# Fitting a helical minibinder to a coiled-coil protein

The starting design is a 63-residue minibinder that lays its second and third helices against a coiled coil domain-containing protein from Gammaproteobacteria. Every structure and binding outcome here comes from computation, not experiment.

Target sequence: MVDVDAYQKKLSAQLNEWKAQTEQLKARAEGAGADLQLELNKQIENLKGLQADAHSKFEEMRNAGEEKANELKSMVDGMVGEIGDTLKSLGSRLKK

Starting design: MTYLEEAAEIAEKAEKAAEEGNKEETERLAVEGFRVLDKEENRGSKTFISVMTRLMTAGISLQ

The predicted pose of the binder on its target:
Amino acid sequence: MVDVDAYQKKLSAQLNEWKAQTEQLKARAEGAGADLQLELNKQIENLKGLQADAHSKFEEMRNAGEEKANELKSMVDGMVGEIGDTLKSLGSRLKK
Amino acid sequence: MTYLEEAAEIAEKAEKAAEEGNKEETERLAVEGFRVLDKEENRGSKTFISVMTRLMTAGISLQ
């Protein structure tokens, strides 16, 4: 059985960390050349889109029956895990 | 070769250039990799996110 409240808190915390790290990425990139800044900004917007998609799938999970919620949880787990790994790697680089 | 495979190859080169401290080549390769990656339509796949992360990580290593 999916503990929706616990999962919602985990996802919300990860999305907040996402926002903080994407702002740090933008600040770090201010020293980069114009072409790299442009491409990084495009990918930051892509990440924001993925954050919105993850939130939307979570809301669908909250509204779904138990069987559907388990399927959506698996998909959201994949997205959250991959995005979390991404942010961990970027965070390590940003501290330098 | 798919766009994701092509971008992943470029990401590997960018990572190597970053490890060597070559800021100019790392930046060029990261830009090239992002431009190839932009051709991919499925922007939420695990592979897309992985390649994007590698390019971003290498690119910020200059800064």
């Amino acid at each position: 059985m999916v503990d929706v409240d616990a999962y919602q808190k985990k996802l919300s915390a990860q999305l907040n960390e996402w926002k903080a790290q994407t702002e740090q990425l933008k600040a770090r990139a201010e020293g980069a050349g114009a072409d790299l800044q442009l491409e990084l900004n495009k990918q930051i917007e892509n990440l924001k889109g993925l954050q919105a998609d993850a939130h939307s799938k979570f809301e669908e999970m909250r509204n779904a029956g138990e069987e559907k919620a388990n399927e959506l949880k698996s998909m959201v787990d994949g997205m959250v895990g991959e995005i979390g790994d991404t942010l961990k790697s970027l965070g390590s680089r940003l501290k330098k | 070769m798919t766009y994701l495979e092509e971008a992943a190859e470029i990401a590997e080169k960018a990572e190597k250039a970053a490890e060597e401290g070559n800021k100019e080549e790392t930046e060029r390769l990261a830009v090239e990799g992002f431009r190839v990656l932009d051709k991919e339509e499925n922007r939420g796949s695990k592979t897309f996110i992985s390649v994007m992360t590698r390019l971003m990580t290498a690119g910020i290593s200059l800064q």

On binder helix 2, V31 and F34 cover target L36, with F34 also reaching target E39, L40 and Q43. Binder R35 forms salt bridges with target D35 and E39, while binder D38 lies near E39 and hydrogen-bonds to Q43. Along helix 3, binder I49, M52, M56 and I60 meet target leucines, including L50, L47, L90 and L94. Binder E27 and Q63 hydrogen-bond to the backbone of a target loop, at G33 and A32 respectively.

## 1. I60L

Q: Does I60L weaken predicted binding?

A: No, it strengthens it. Isoleucine at this helix 3 position rests against target L94. Leucine keeps that contact, adds target R28, A29 and L40, and makes a backbone hydrogen bond to R28. Branching farther from the backbone seems to suit this pocket, and leucine also favors helices. The I60L variant becomes the best design so far.

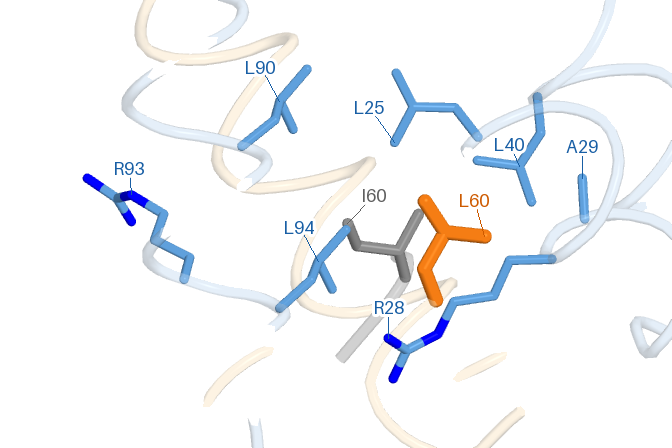
I60L beside target R28, A29, L40 and L94, with the old side chain gray, the new one orange and target residues blue. Throughout, dashed lines are the polar contacts of just the one model drawn; the description keeps to bonds found in a majority of the models.

## 2. A30M

Q: How does A30M change affinity for the target?

A: It is predicted to lower it sharply. Binder A30, on helix 2, only grazes target L36, and with methionine the complex cannot be modelled reliably. There may be no room for a long side chain here.

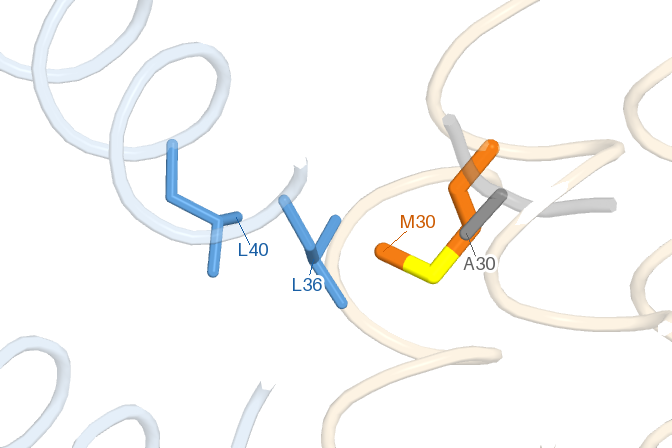
A30M beside target L36 and L40.

## 3. R35K

Q: What happens to binding in the R35K variant?

A: Predicted binding stays about the same. Arginine on helix 2 forms a salt bridge with target E39, which lysine hardly reaches. That particular pairing may add little, or a nearby positive charge may be enough. The edit is not carried forward.

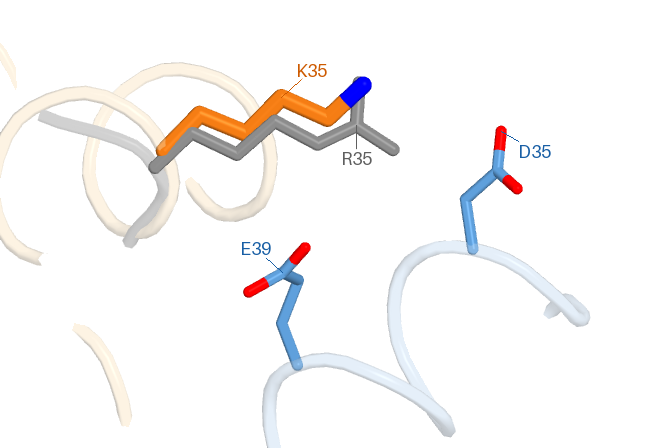
R35K beside target D35 and E39.

## 4. F34Q

Q: Is F34Q harmful or helpful to the complex?

A: Harmful, by prediction. Glutamine still lies against target E39 and Q43 and adds a hydrogen bond to Q43, but it loses the ring's contacts with target L36 and L40. The polar bond apparently cannot make up for uncovering those hydrophobic side chains.

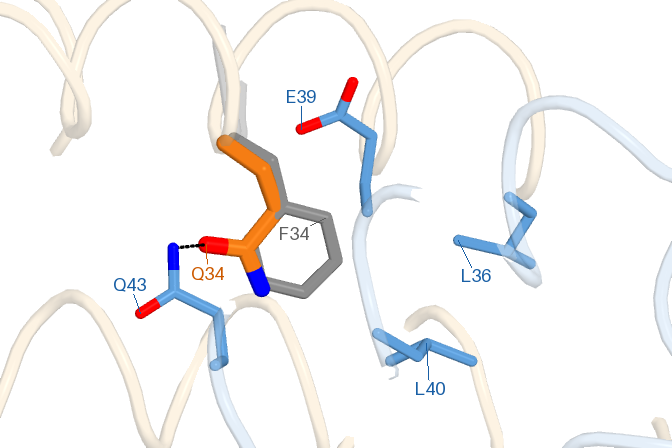
F34Q among target L36, E39, L40 and Q43.

## 5. V31N

Q: Does V31N weaken modelled binding?

A: Yes, it does. Valine on helix 2 touches target D35, L36 and E39. Asparagine keeps D35 and L36 and hydrogen-bonds to the L36 backbone, but loses E39, and binder R35 loses its salt bridge too. A nonpolar side chain seems the better neighbor for the target's leucine.

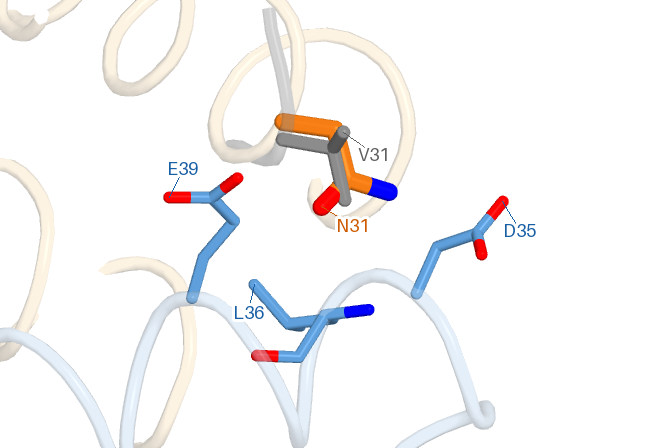
V31N beside target D35, L36 and E39.

## 6. G59K

Q: How does G59K change affinity?

A: Computed affinity falls steeply. Binder G59, in helix 3, just brushes target L36, and the lysine variant finds no dependable placement. Having no side chain, glycine may let the helix approach the target more closely than lysine can.

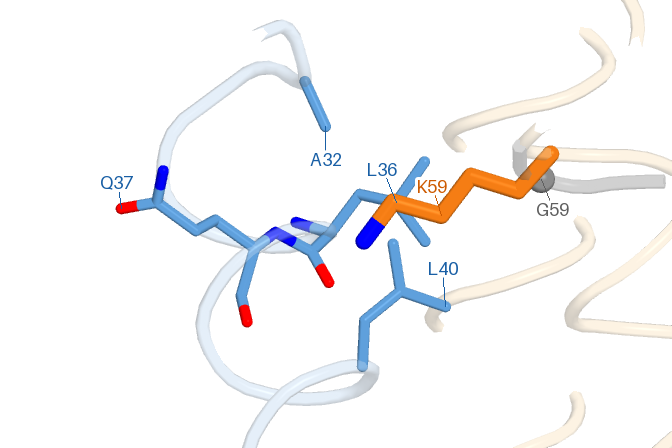
G59K overlaid on the earlier design's pose, near target A32, L36, Q37 and L40.

## 7. F34R and R35K

Q: What happens to binding with F34R and R35K together?

A: It is expected to drop a long way. The edits replace the ring covering target L36 and L40 and the arginine paired with target E39, and no convincing complex emerges. Since R35K alone is roughly neutral, the likelier cause is F34R, which brings a charge to a hydrophobic patch.

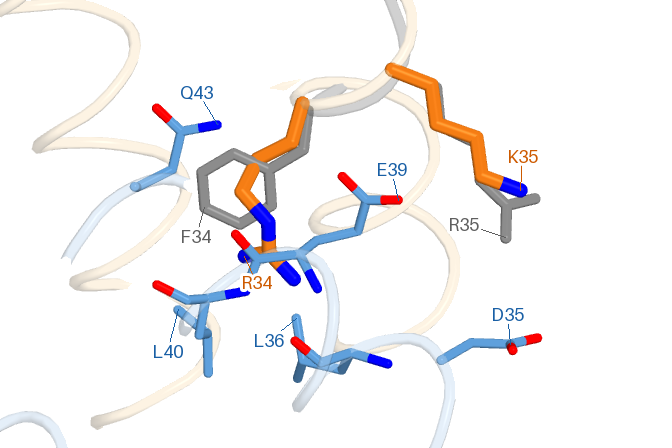
F34R and R35K overlaid on the earlier design's pose, near target D35, L36, E39, L40 and Q43.

## 8. E27I and Q63W

Q: Are E27I and Q63W harmful or helpful to the complex?

A: Very harmful in the prediction. Binder E27 and the terminal Q63 hydrogen-bond to the target loop at G33 and A32. With isoleucine and tryptophan, the binder's position becomes uncertain. Lost polar bonds or added bulk could be responsible, and neither edit can be singled out.

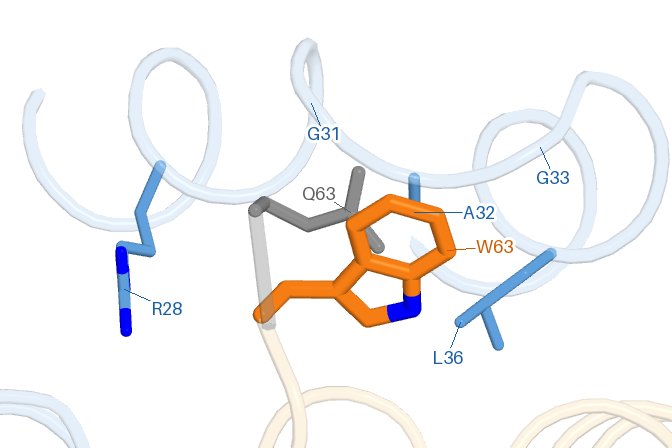
Q63W near target R28, G31, A32 and G33.

## 9. L60I and S61L

Q: Do L60I and S61L weaken predicted binding?

A: Yes, they do. Returning binder position 60 to isoleucine keeps target R28 and L40 but gives up A29, L94 and the backbone hydrogen bond. Next door, serine only skims target R28 and L94, whereas leucine leans on target R93. Design 1 suggests that losing L60 accounts for at least part of the decline.

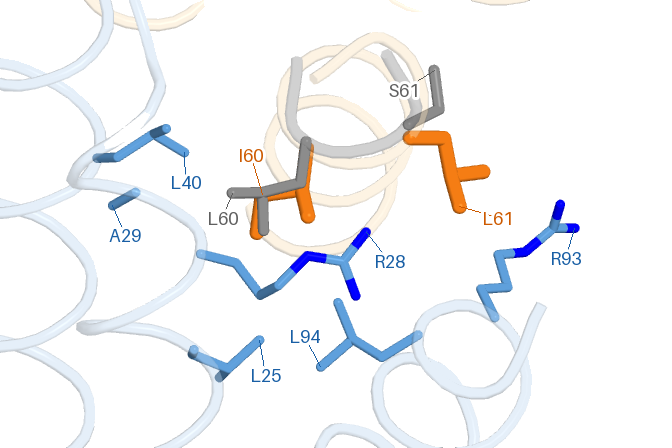
L60I and S61L near target R28, A29, L40, R93 and L94.

## 10. T57E and L60I

Q: How do T57E and L60I change affinity?

A: They lower the modelled affinity. Glutamate on helix 3 keeps threonine's contact with target R93, adding a salt bridge to it and a hydrogen bond to target S89. Isoleucine trades packing against target R28 and A29 for L25. The loss of leucine may outweigh the new polar bonds, though the effect of T57E alone is unknown.

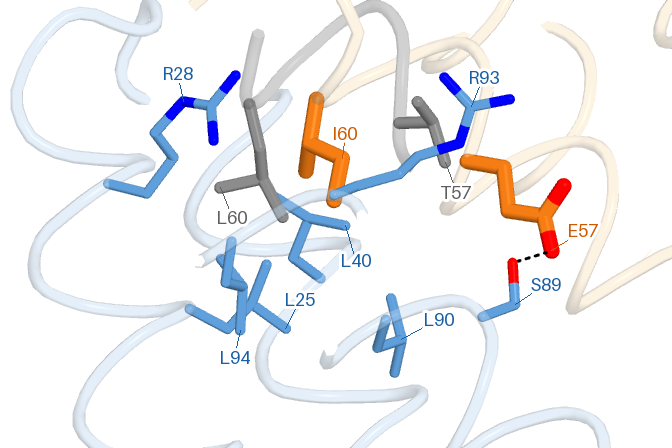
T57E and L60I near target L25, R28, S89, R93 and L94.

## 11. G59N

Q: What happens to binding in the G59N variant?

A: It is predicted to fall sharply. Glycine sits lightly against target L36, and asparagine leaves the binder without a trustworthy fit. Asparagine is uncharged and shorter than lysine, so their shared result points to crowding more than charge.

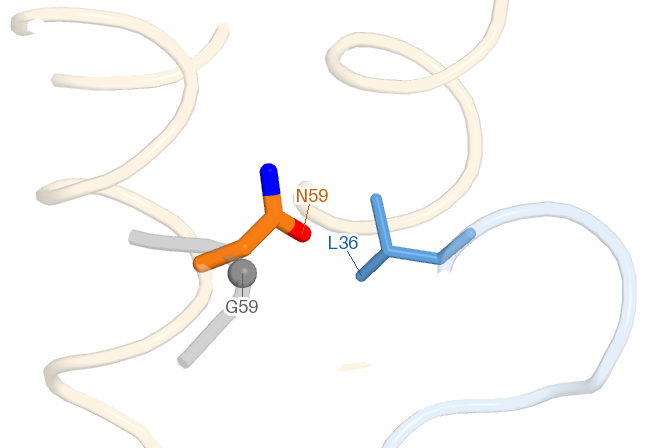
G59N beside target L36.

## 12. Q63F

Q: Is Q63F harmful or helpful to the complex?

A: Harmful, as computed. Glutamine at the binder's tip touches target A32 and hydrogen-bonds to its backbone. Phenylalanine lies against target G31 and A32 but loses that bond, suggesting that the loop's backbone prefers a polar partner.

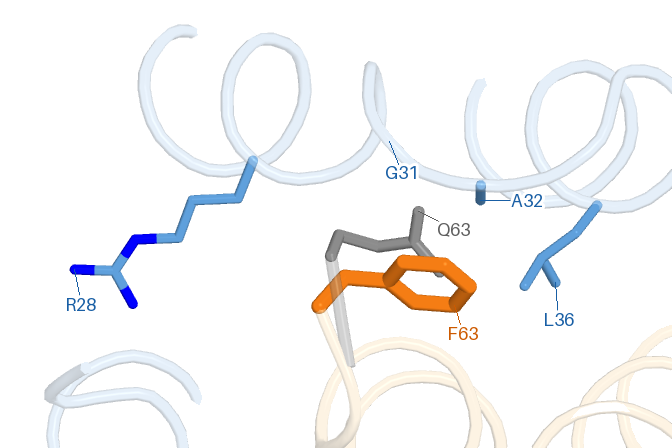
Q63F near target R28, G31, A32 and L36.

## 13. I49T and G59I

Q: Do I49T and G59I weaken predicted binding?

A: Yes, greatly. Before these helix 3 edits, I49 rests on target T86 and G59 grazes target L36. Afterward, the model is too uncertain to assign contacts. Crowding by G59I would match the other edits to that glycine, but the smaller, more polar threonine could contribute too.

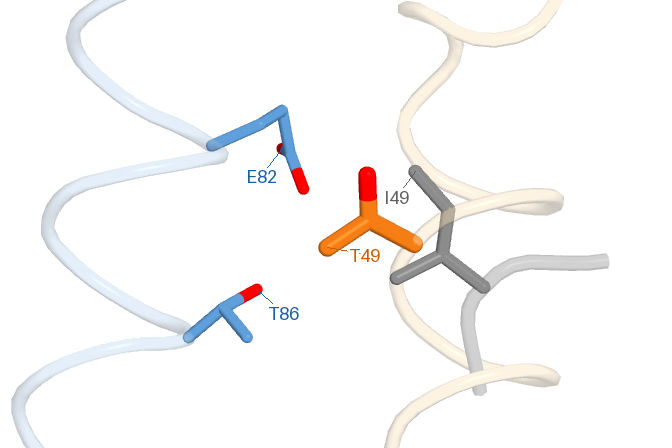
I49T near target E82 and T86.

## 14. R35Y and M56T

Q: How do R35Y and M56T change affinity?

A: They are expected to lower it. Tyrosine loses arginine's salt bridge to target E39 and finds no lasting partner. Threonine keeps target L40 and L90 but falls short of Q43 and L47, which the long, flexible methionine reaches. Either loss could matter.

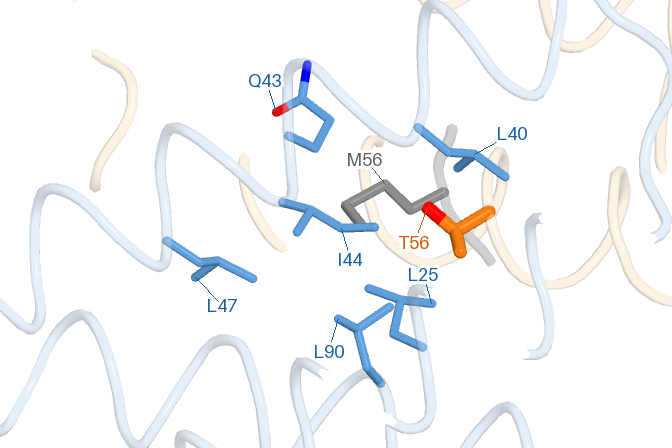
M56T among target L40, Q43, L47 and L90.

## 15. D38N and T57A

Q: What happens to binding with D38N and T57A?

A: Predicted binding goes up. In the best design so far, D38 on helix 2 has no consistent target contact, whereas asparagine hydrogen-bonds to target E39. Alanine keeps threonine's contact with target R93, and E15 on binder helix 1 gains a salt bridge to that arginine. Removing a negative charge near E39 may help, as may making room around R93, but the effects cannot be separated. Both edits are carried forward with I60L.

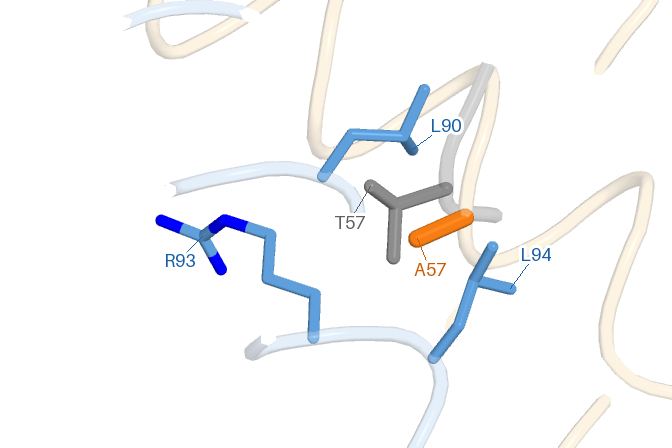
T57A near target L90, R93 and L94.

## 16. E27Y and T53L

Q: Are E27Y and T53L harmful or helpful to the complex?

A: The prediction is that they do great harm. Tyrosine exchanges glutamate's hydrogen bond to the target G33 backbone for bonds to the backbone of D35 and L36. Leucine keeps threonine's contact with target L90 and adds T86. Elsewhere, binder K46 and I49 gain contacts, but binder E15, L60 and Q63 lose target R93, A29 and R28 respectively. The larger residues may shift the binder, though the contacts do not explain so large a drop.

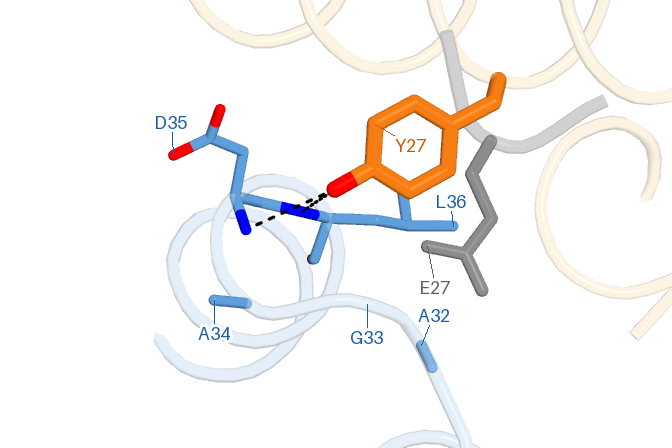
E27Y near target G33, D35 and L36.

## 17. I49L

Q: Does I49L weaken modelled binding?

A: No, it strengthens it greatly. Isoleucine on helix 3 contacts target T86, while leucine meets target L50. Binder K46 also settles against target E82, although binder Q63 loses touch with target R28. Pairing leucine with leucine plausibly gives a snugger hydrophobic fit. The edit is kept.

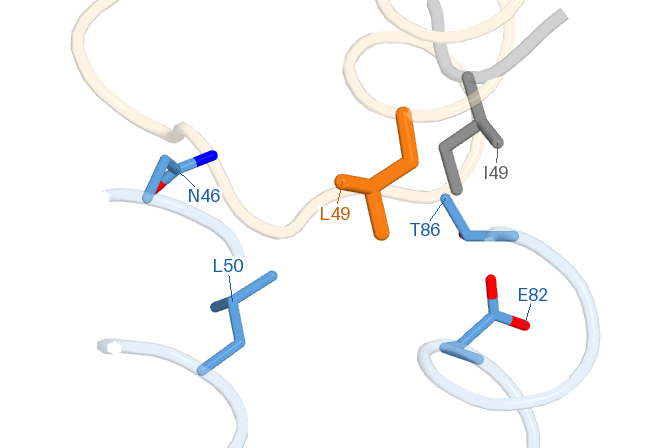
I49L near target N46, L50, E82 and T86.

## The resulting design

The best design overall carries D38N, I49L, T57A and I60L. It is predicted to bind far better than the start, and its interface is modelled with confidence.

Final sequence: MTYLEEAAEIAEKAEKAAEEGNKEETERLAVEGFRVLNKEENRGSKTFLSVMTRLMAAGLSLQ

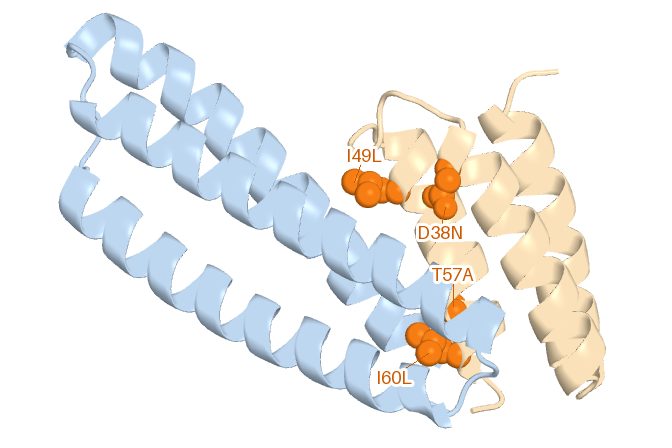
The whole final complex, with the target pale blue, the binder pale orange and the side chains changed by D38N, I49L, T57A and I60L as orange spheres.

## What this target wants from a binder

The predictions favor a hydrophobic face matched to the target's leucines. Leucine is preferred to isoleucine at binder position 49, facing target L50, and at position 60, facing target A29, L40 and L94. Aromatic F34 and nonpolar V31 on the binder cover target L36. Binder M52 and M56 fill out this face, though neither is tested alone.

Around it, the predictions favor polar partners: binder E27 and Q63 for the target's loop backbone, and a neutral N38 near target E39 together with a small A57 beside target R93. Binder E15, R35 and K46 supply salt bridges, and position 35 tolerates lysine.

They disfavor added bulk at binder A30 and G59, polar replacements for V31 or F34, and an aromatic ring in place of Q63. An extra hydrogen bond is unlikely to improve predicted binding if it costs packing against the target's leucines.